Shaping a nanobody against hydroxymethylglutaryl-CoA reductase

The target is hydroxymethylglutaryl-CoA reductase from a Nitrospirota bacterium, possibly just one domain of it. Its binding site spans strands and loops, where leucines and phenylalanines lie among polar residues.

Target sequence: MKNIEAGFEFVLENSLAHATITRINKIELDSIEIPLSQIELRGESGSIKAESLNEEIPMPLDKGKAVNIVLSIAQLTGGEHSIKVSVATKEFGELNFQIKDTV

Starting nanobody: QVQLQESGGGLVQAGGSLRLSCAASGTISSFLLMGWYRQAPGKERELVAGITNAGNIYYADSVKSRFTISRDNAKNTVYLQMNSLKPEDTAVYYCAATTSSTMRADYWGQGTQVTVSS

Co-folded model of the target and the binder:
């Protein structure tokens, strides 16, 4: 995870099986929910706003690939941060996970 | 700190059935997915079936309707019922767990051989 000019970004890497992200259910950064309007997904095939995701306009995340999640927020202070992510996928249904990393 | 142990593999004729078991020891305080991978000789390891922390079940297309994954929470055990087995199901089957902090399997069993003869 790292600060960027547009805000803050972290990476989702997929080593499970082909996945198709159809919705961002929730992202919490240090227990603070990030509005969907401030979330963008950047993949190999391009970028999509989280609020624009649906079954017809998904973000593919093939096995062995990654997607960057960009949060339009103020840059974070140095140190460890915790991100909870809930996504909907076609293949796995709802996936809920947590990322802890340092800036 | 998590140990996974598979059992139930073996040799079976095509059309037959096997049931794999995976006993987990240690504490899995959170996981993204727990399930089964397989690897045939010369092929990449593939996720065959899994149960997510939200309770959803995944099956690879190649095994859908023939394989059934289940979990016994009291025994900390995951099962794979494999029916209508085909020679192409021949592989080493691994129990694995993916922690909620990653989208990769972090914990692996030793593997159990399944051989389906024609």
């Amino acid at each position: 995870m790292k600060n960027i000019e547009a805000g803050f970004e972290f990476v989702l890497e997929n080593s499970l099986a082909h996945a198709t992200i159809t919705r961002i259910n929730k992202i919490e950064l240090d227990s603070i929910e990030i509005p969907l309007s401030q979330i963008e997904l950047r993949g190999e095939s391009g970028s999509i706003k989280a609020e624009s995701l649906n079954e017809e306009i998904p973000m593919p995340l093939d096995k062995g690939k990654a997607v960057n999640i960009v949060l339009s927020i103020a840059q974070l202070t140095g140190g460890e941060h915790s991100i909870k992510v809930s996504v909907a996928t076609k293949e796995f249904g709802e996936l809920n996970f947590q990322i802890k990393d340092t800036v | 700190q998590v140990q996974l142990q598979e059992s139930g593999g073996g040799l079976v004729q095509a059309g037959g059935s096997l049931r794999l078991s995976c006993a987990a020891s240690g504490t899995i305080s959170s996981f993204l997915l727990m399930g089964w991978y397989r690897q045939a000789p010369g092929k990449e390891r593939e996720l065959v079936a899994g149960i997510t922390n939200a309770g959803n079940i995944y099956y690879a297309d190649s095994v859908k309707s023939r394989f059934t994954i289940s979990r016994d929470n009291a025994k900390n055990t995951v099962y794979l019922q494999m029916n209508s087995l085909k020679p192409e199901d021949t592989a080493v089957y691994y129990c694995a767990a993916t922690t909620s902090s990653t989208m990769r399997a972090d914990y692996w069993g030793q593997g159990t051989q399944v051989t389906v003869s024609s």

All structures and binding effects here are computed, not measured. Numbering runs sequentially along each chain and follows no antibody scheme.

At the start, the nanobody's CDR1 loop rests on target F92, L95 and F97, and CDR2 follows target E91 to N96. CDR3 hydrogen-bonds to the backbone of target S15 and Q98, while the framework reaches target L16, K63 and F92. Each design is built from the best design so far and compared with it, and only improvements carry forward.

Changing T to V at position 52 and S to P at position 100 is expected to enhance affinity. In CDR2, valine replaces a hydroxyl with a methyl, keeping target L95 and adding the nonpolar F92. In CDR3, proline gives up packing on target F97 but retains the backbone bond to Q98. Binder N56 gains a hydrogen bond to target F92, while binder N53 loses one to target N96. Either edit could be responsible, and both carry forward.

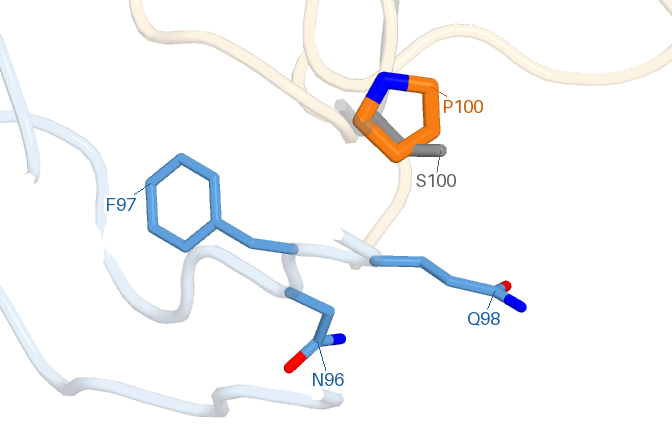
S to P at position 100 near target N96, F97 and Q98, with the old side chain gray, the new one orange and target residues blue. The close-ups each come from a single predicted structure, whose polar contacts are dashed; some don't hold up in repeat predictions, and the text doesn't count them.

With N to G at position 56, the design underperforms in silico. This CDR2 asparagine bonds to the backbone of target F92 and lies against F92 and G93, whereas glycine only grazes F92. Losing the side chain plausibly costs something in this setting.

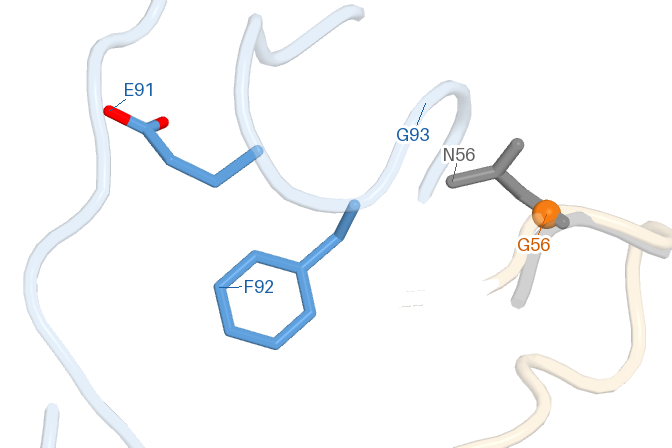
N to G at position 56 beside target E91, F92 and G93.

Pairing L to I at position 32 with S to G at position 101 weakens the modelled interaction. In CDR1, isoleucine keeps target N96 and F97 but misses L95, perhaps because it branches closer to the backbone. In CDR3, the bond to target Q98 merely shifts from binder P100 to G101.

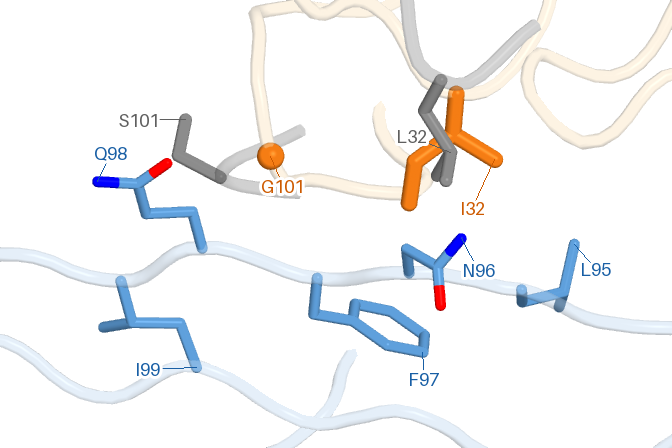
L to I at position 32 and S to G at position 101, along target L95 to I99.

A design with L to F at position 32 and S to G at position 101 comes out far behind in the prediction. It cannot be placed reliably on the target. Only position 32 distinguishes it from the previous design, suggesting that an aromatic ring fits poorly where leucine meets target L95, N96 and F97.

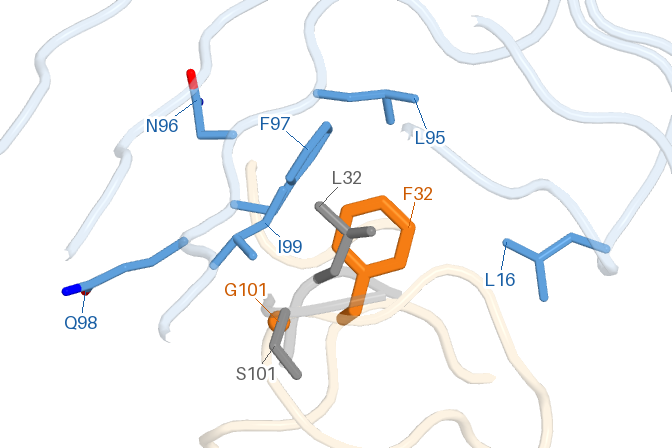
L to F at position 32 and S to G at position 101, near target L16 and L95 to I99.

Changing T to P at position 99 makes the modelled interaction stronger, and the edit is kept. Neither residue touches the target steadily. Elsewhere, binder S101 gains target I99, binder M103 reaches target L61, and binder N53 recovers its bond to target N96. Proline restricts the backbone, so it may hold CDR3 in a useful shape.

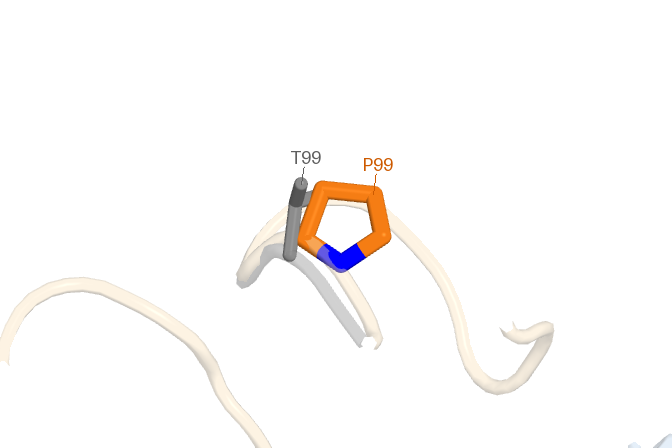
T to P at position 99, with no target residue close enough to draw.

Together, L to Y at position 32 and T to N at position 102 are expected to reduce affinity sharply. No dependable binding arrangement emerges. Binder T102 only brushes target F97 beforehand, so suspicion falls on another ring replacing the well-packed leucine, though the edits are not separated.

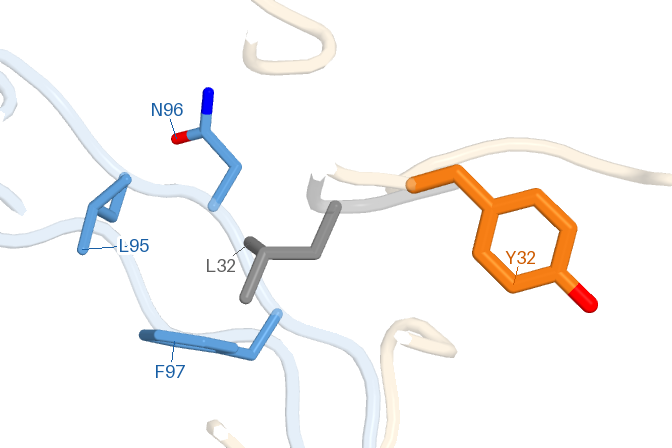
L to Y at position 32 beside target L95, N96 and F97.

With T to F at position 102 and M to Y at position 103, the design underperforms by a wide margin in silico. Methionine lies against target N14, L16, L61 and F97 and shares a backbone bond with S15. Tyrosine instead meets target I99 and D101, while the new phenylalanine finds target L12, E13 and I99. These new contacts apparently cannot replace methionine's.

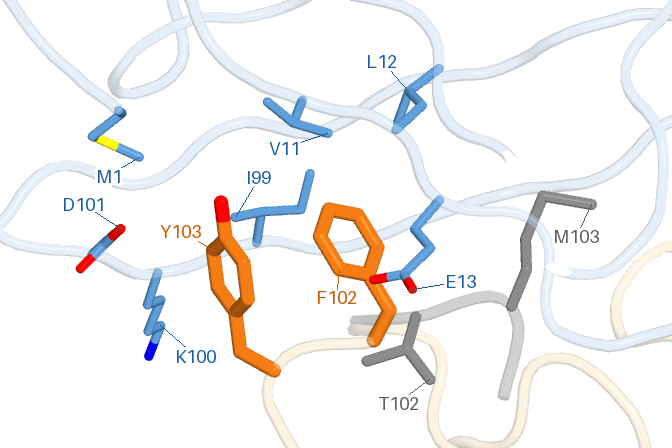
T to F at position 102 and M to Y at position 103 near target L12, E13, I99 and D101, with the old binder laid onto the new pose.

Changing V to I at position 52 leaves predicted affinity about the same. Both side chains contact target F92 and L95, so the extra carbon seems to fit without adding much. Valine stays.

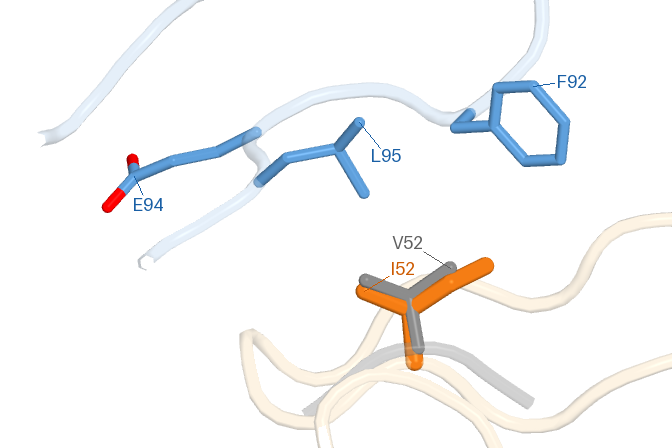
V to I at position 52 beside target F92, E94 and L95.

The combination of A to H at position 54 and P to I at position 100 is expected to hurt. Histidine in CDR2 adds a bond to the backbone of target E94, and isoleucine adds packing on target Q98. However, binder N53, N56 and M103 lose contacts with target N96, G93 and L61, respectively, which may outweigh the local gains.

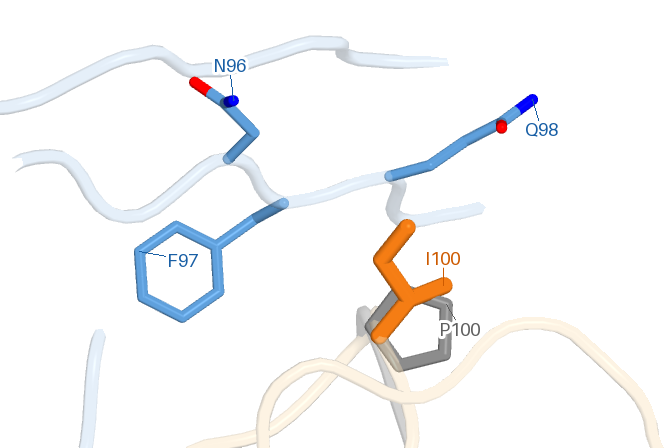
P to I at position 100 beside target N96, F97 and Q98.

When P to I at position 100 comes with R to W at position 104, the modelled interaction gets much weaker. Isoleucine gains target N96 and F97, but tryptophan scarcely reaches target S15, where arginine rests. Binder L32 also loses target F97, and binder M103 loses target L16. The larger nonpolar residues may displace their neighbours.

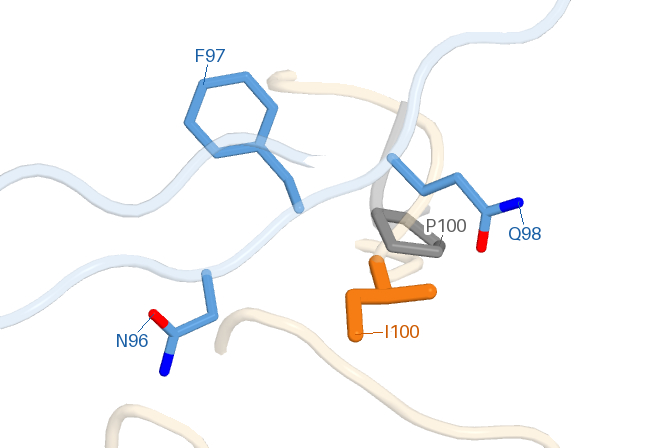
P to I at position 100, shown with target N96, F97 and Q98.

Changing N to Y at position 56 and Y to T at position 58 puts the design far behind in the prediction. Its placement is too uncertain to read contacts from. The edits remove both the asparagine that bonds to target F92 and the ring covering target A17, E91 and F92, and the new bulk at position 56 could also matter.

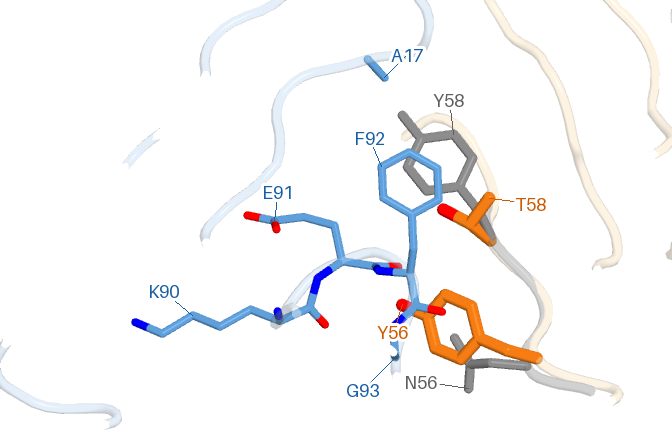
N to Y at position 56 and Y to T at position 58, laid onto the earlier pose near target A17 and K90 to G93.

A design with M to I at position 34 and N to G at position 56 comes out about level in the prediction and is not kept. Position 34, in CDR1, has no lasting target contact with either residue. Glycine again gives up the bond to target F92, and the contacts do not explain why there is no clear cost here.

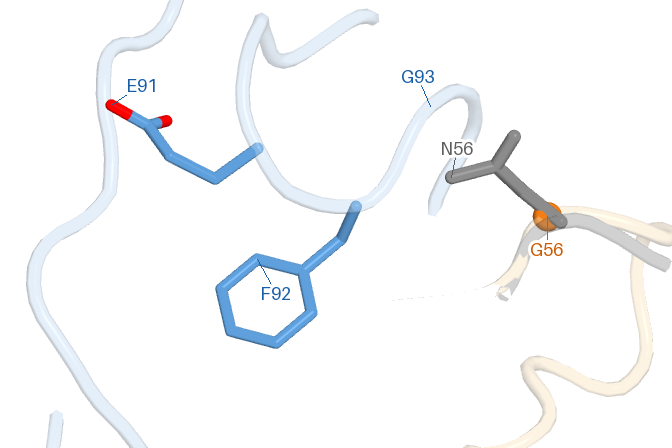
N to G at position 56 near target E91, F92 and G93.

On its own, M to Y at position 103 is expected to reduce affinity greatly. The nanobody no longer settles convincingly on the target. A flexible methionine probably fits among target L16, L61 and F97 in a way that a rigid ring with a polar tip cannot.

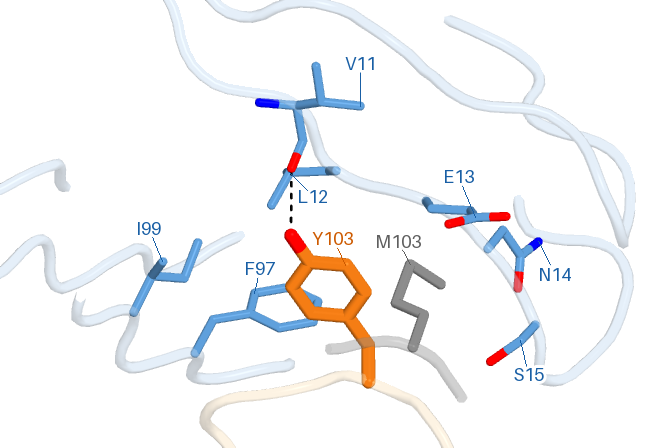
M to Y at position 103 near target V11 to S15, F97 and I99.

Changing T to S at position 98 makes little difference in silico, so threonine stays. Both CDR3 residues only skim target L16, and the methyl group seems dispensable. Nearby, binder M103 trades target L61 for F92.

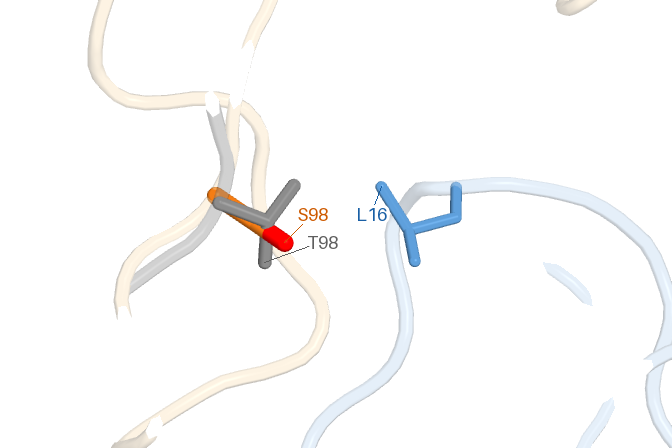
T to S at position 98 beside target L16.

With T to W at position 102 and R to H at position 104, the modelled interaction gets far weaker. Histidine keeps target S15, but tryptophan finds no stable partner. Binder S101 loses target I99, and binder M103 exchanges target L61 for L95, suggesting that CDR3 shifts unfavorably.

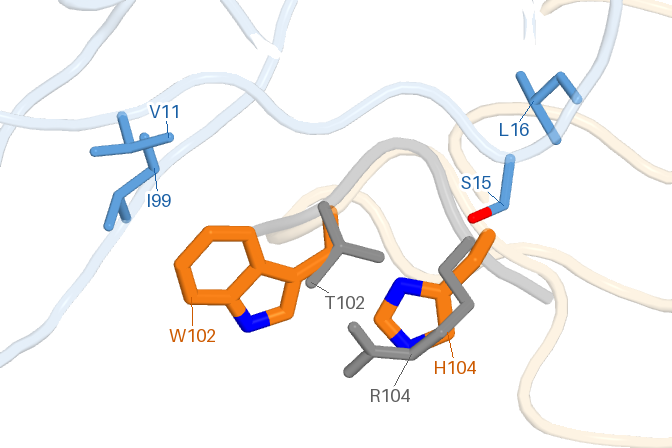
T to W at position 102 and R to H at position 104, near target V11, S15, L16 and I99.

Combining N to G at position 56 with D to A at position 106 outperforms the best design so far in silico, and both edits are kept. Glycine again sheds the bond to target F92, and neither residue at position 106 in CDR3 holds a target contact, so the contacts do not explain the gain. Since glycine brings no benefit in earlier designs, removing the aspartate's charge is a plausible cause, but that edit is never tried alone.

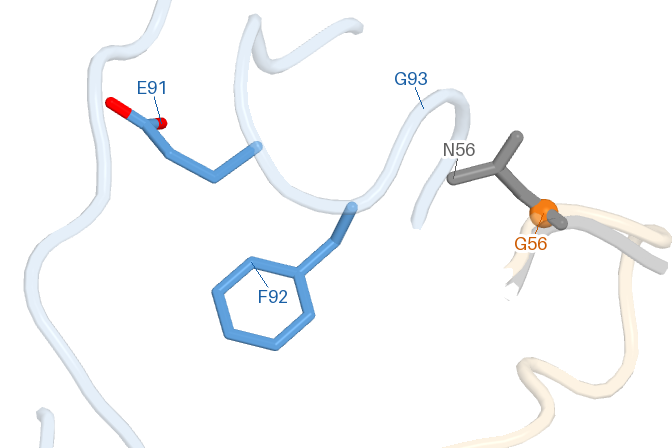
N to G at position 56, shown with target E91, F92 and G93.

Changing A to K at position 54 and G to Y at position 56 is expected to hurt badly. The prediction yields no trustworthy arrangement. Two small residues facing target E94 and F92 become large ones, which may crowd CDR2.

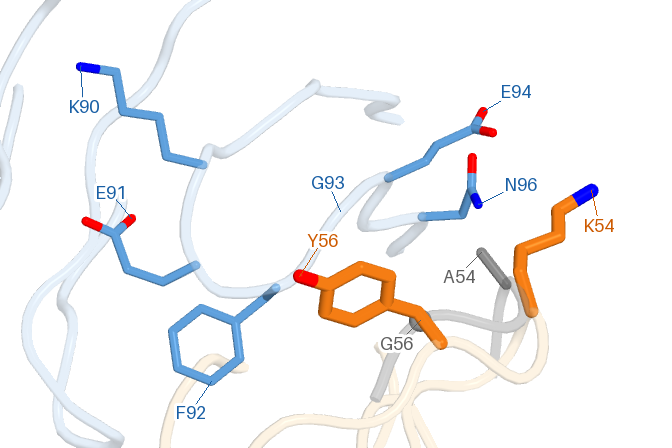
A to K at position 54 and G to Y at position 56, near target K90 to E94 and N96.

The best design overall carries T to V at position 52, N to G at position 56, T to P at position 99, S to P at position 100 and D to A at position 106. It comes out far ahead of the start in the prediction, with a confidently modelled interface.

Final nanobody: QVQLQESGGGLVQAGGSLRLSCAASGTISSFLLMGWYRQAPGKERELVAGIVNAGGIYYADSVKSRFTISRDNAKNTVYLQMNSLKPEDTAVYYCAATPPSTMRAAYWGQGTQVTVSS

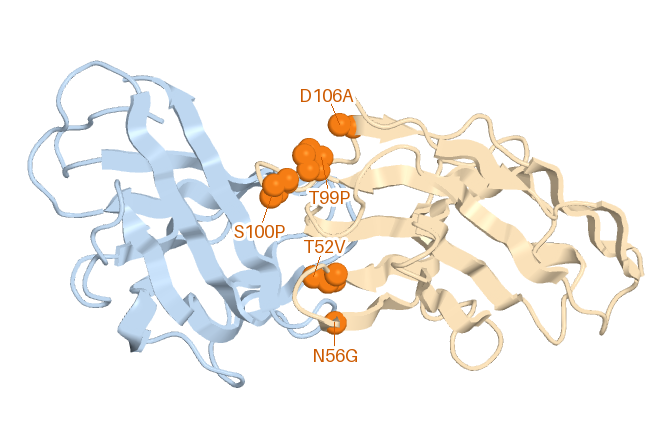
The whole final complex, with the target pale blue, the binder pale orange and side chains that differ from the start as orange spheres.

The predictions favor nonpolar side chains of moderate size over target L16, L61, F92, L95 and F97. On the binder, that means leucine at 32, methionine at 103 and valine or isoleucine at 52, supported by L33, L47 and the ring of Y58. They also favor a CDR3 that keeps its backbone bonds to target S15 and Q98, with proline at 99. Proline at 100, glycine at 56 and alanine at 106 belong to the best design, though each enters as half of a pair.

What the predictions mostly disfavor is added bulk. The clearest cases are aromatic rings at binder positions 32 and 103. Designs with large residues at 54, 56 or 102, isoleucine at 100, or a ring in place of R104 also fall behind, although those edits are only seen in combination.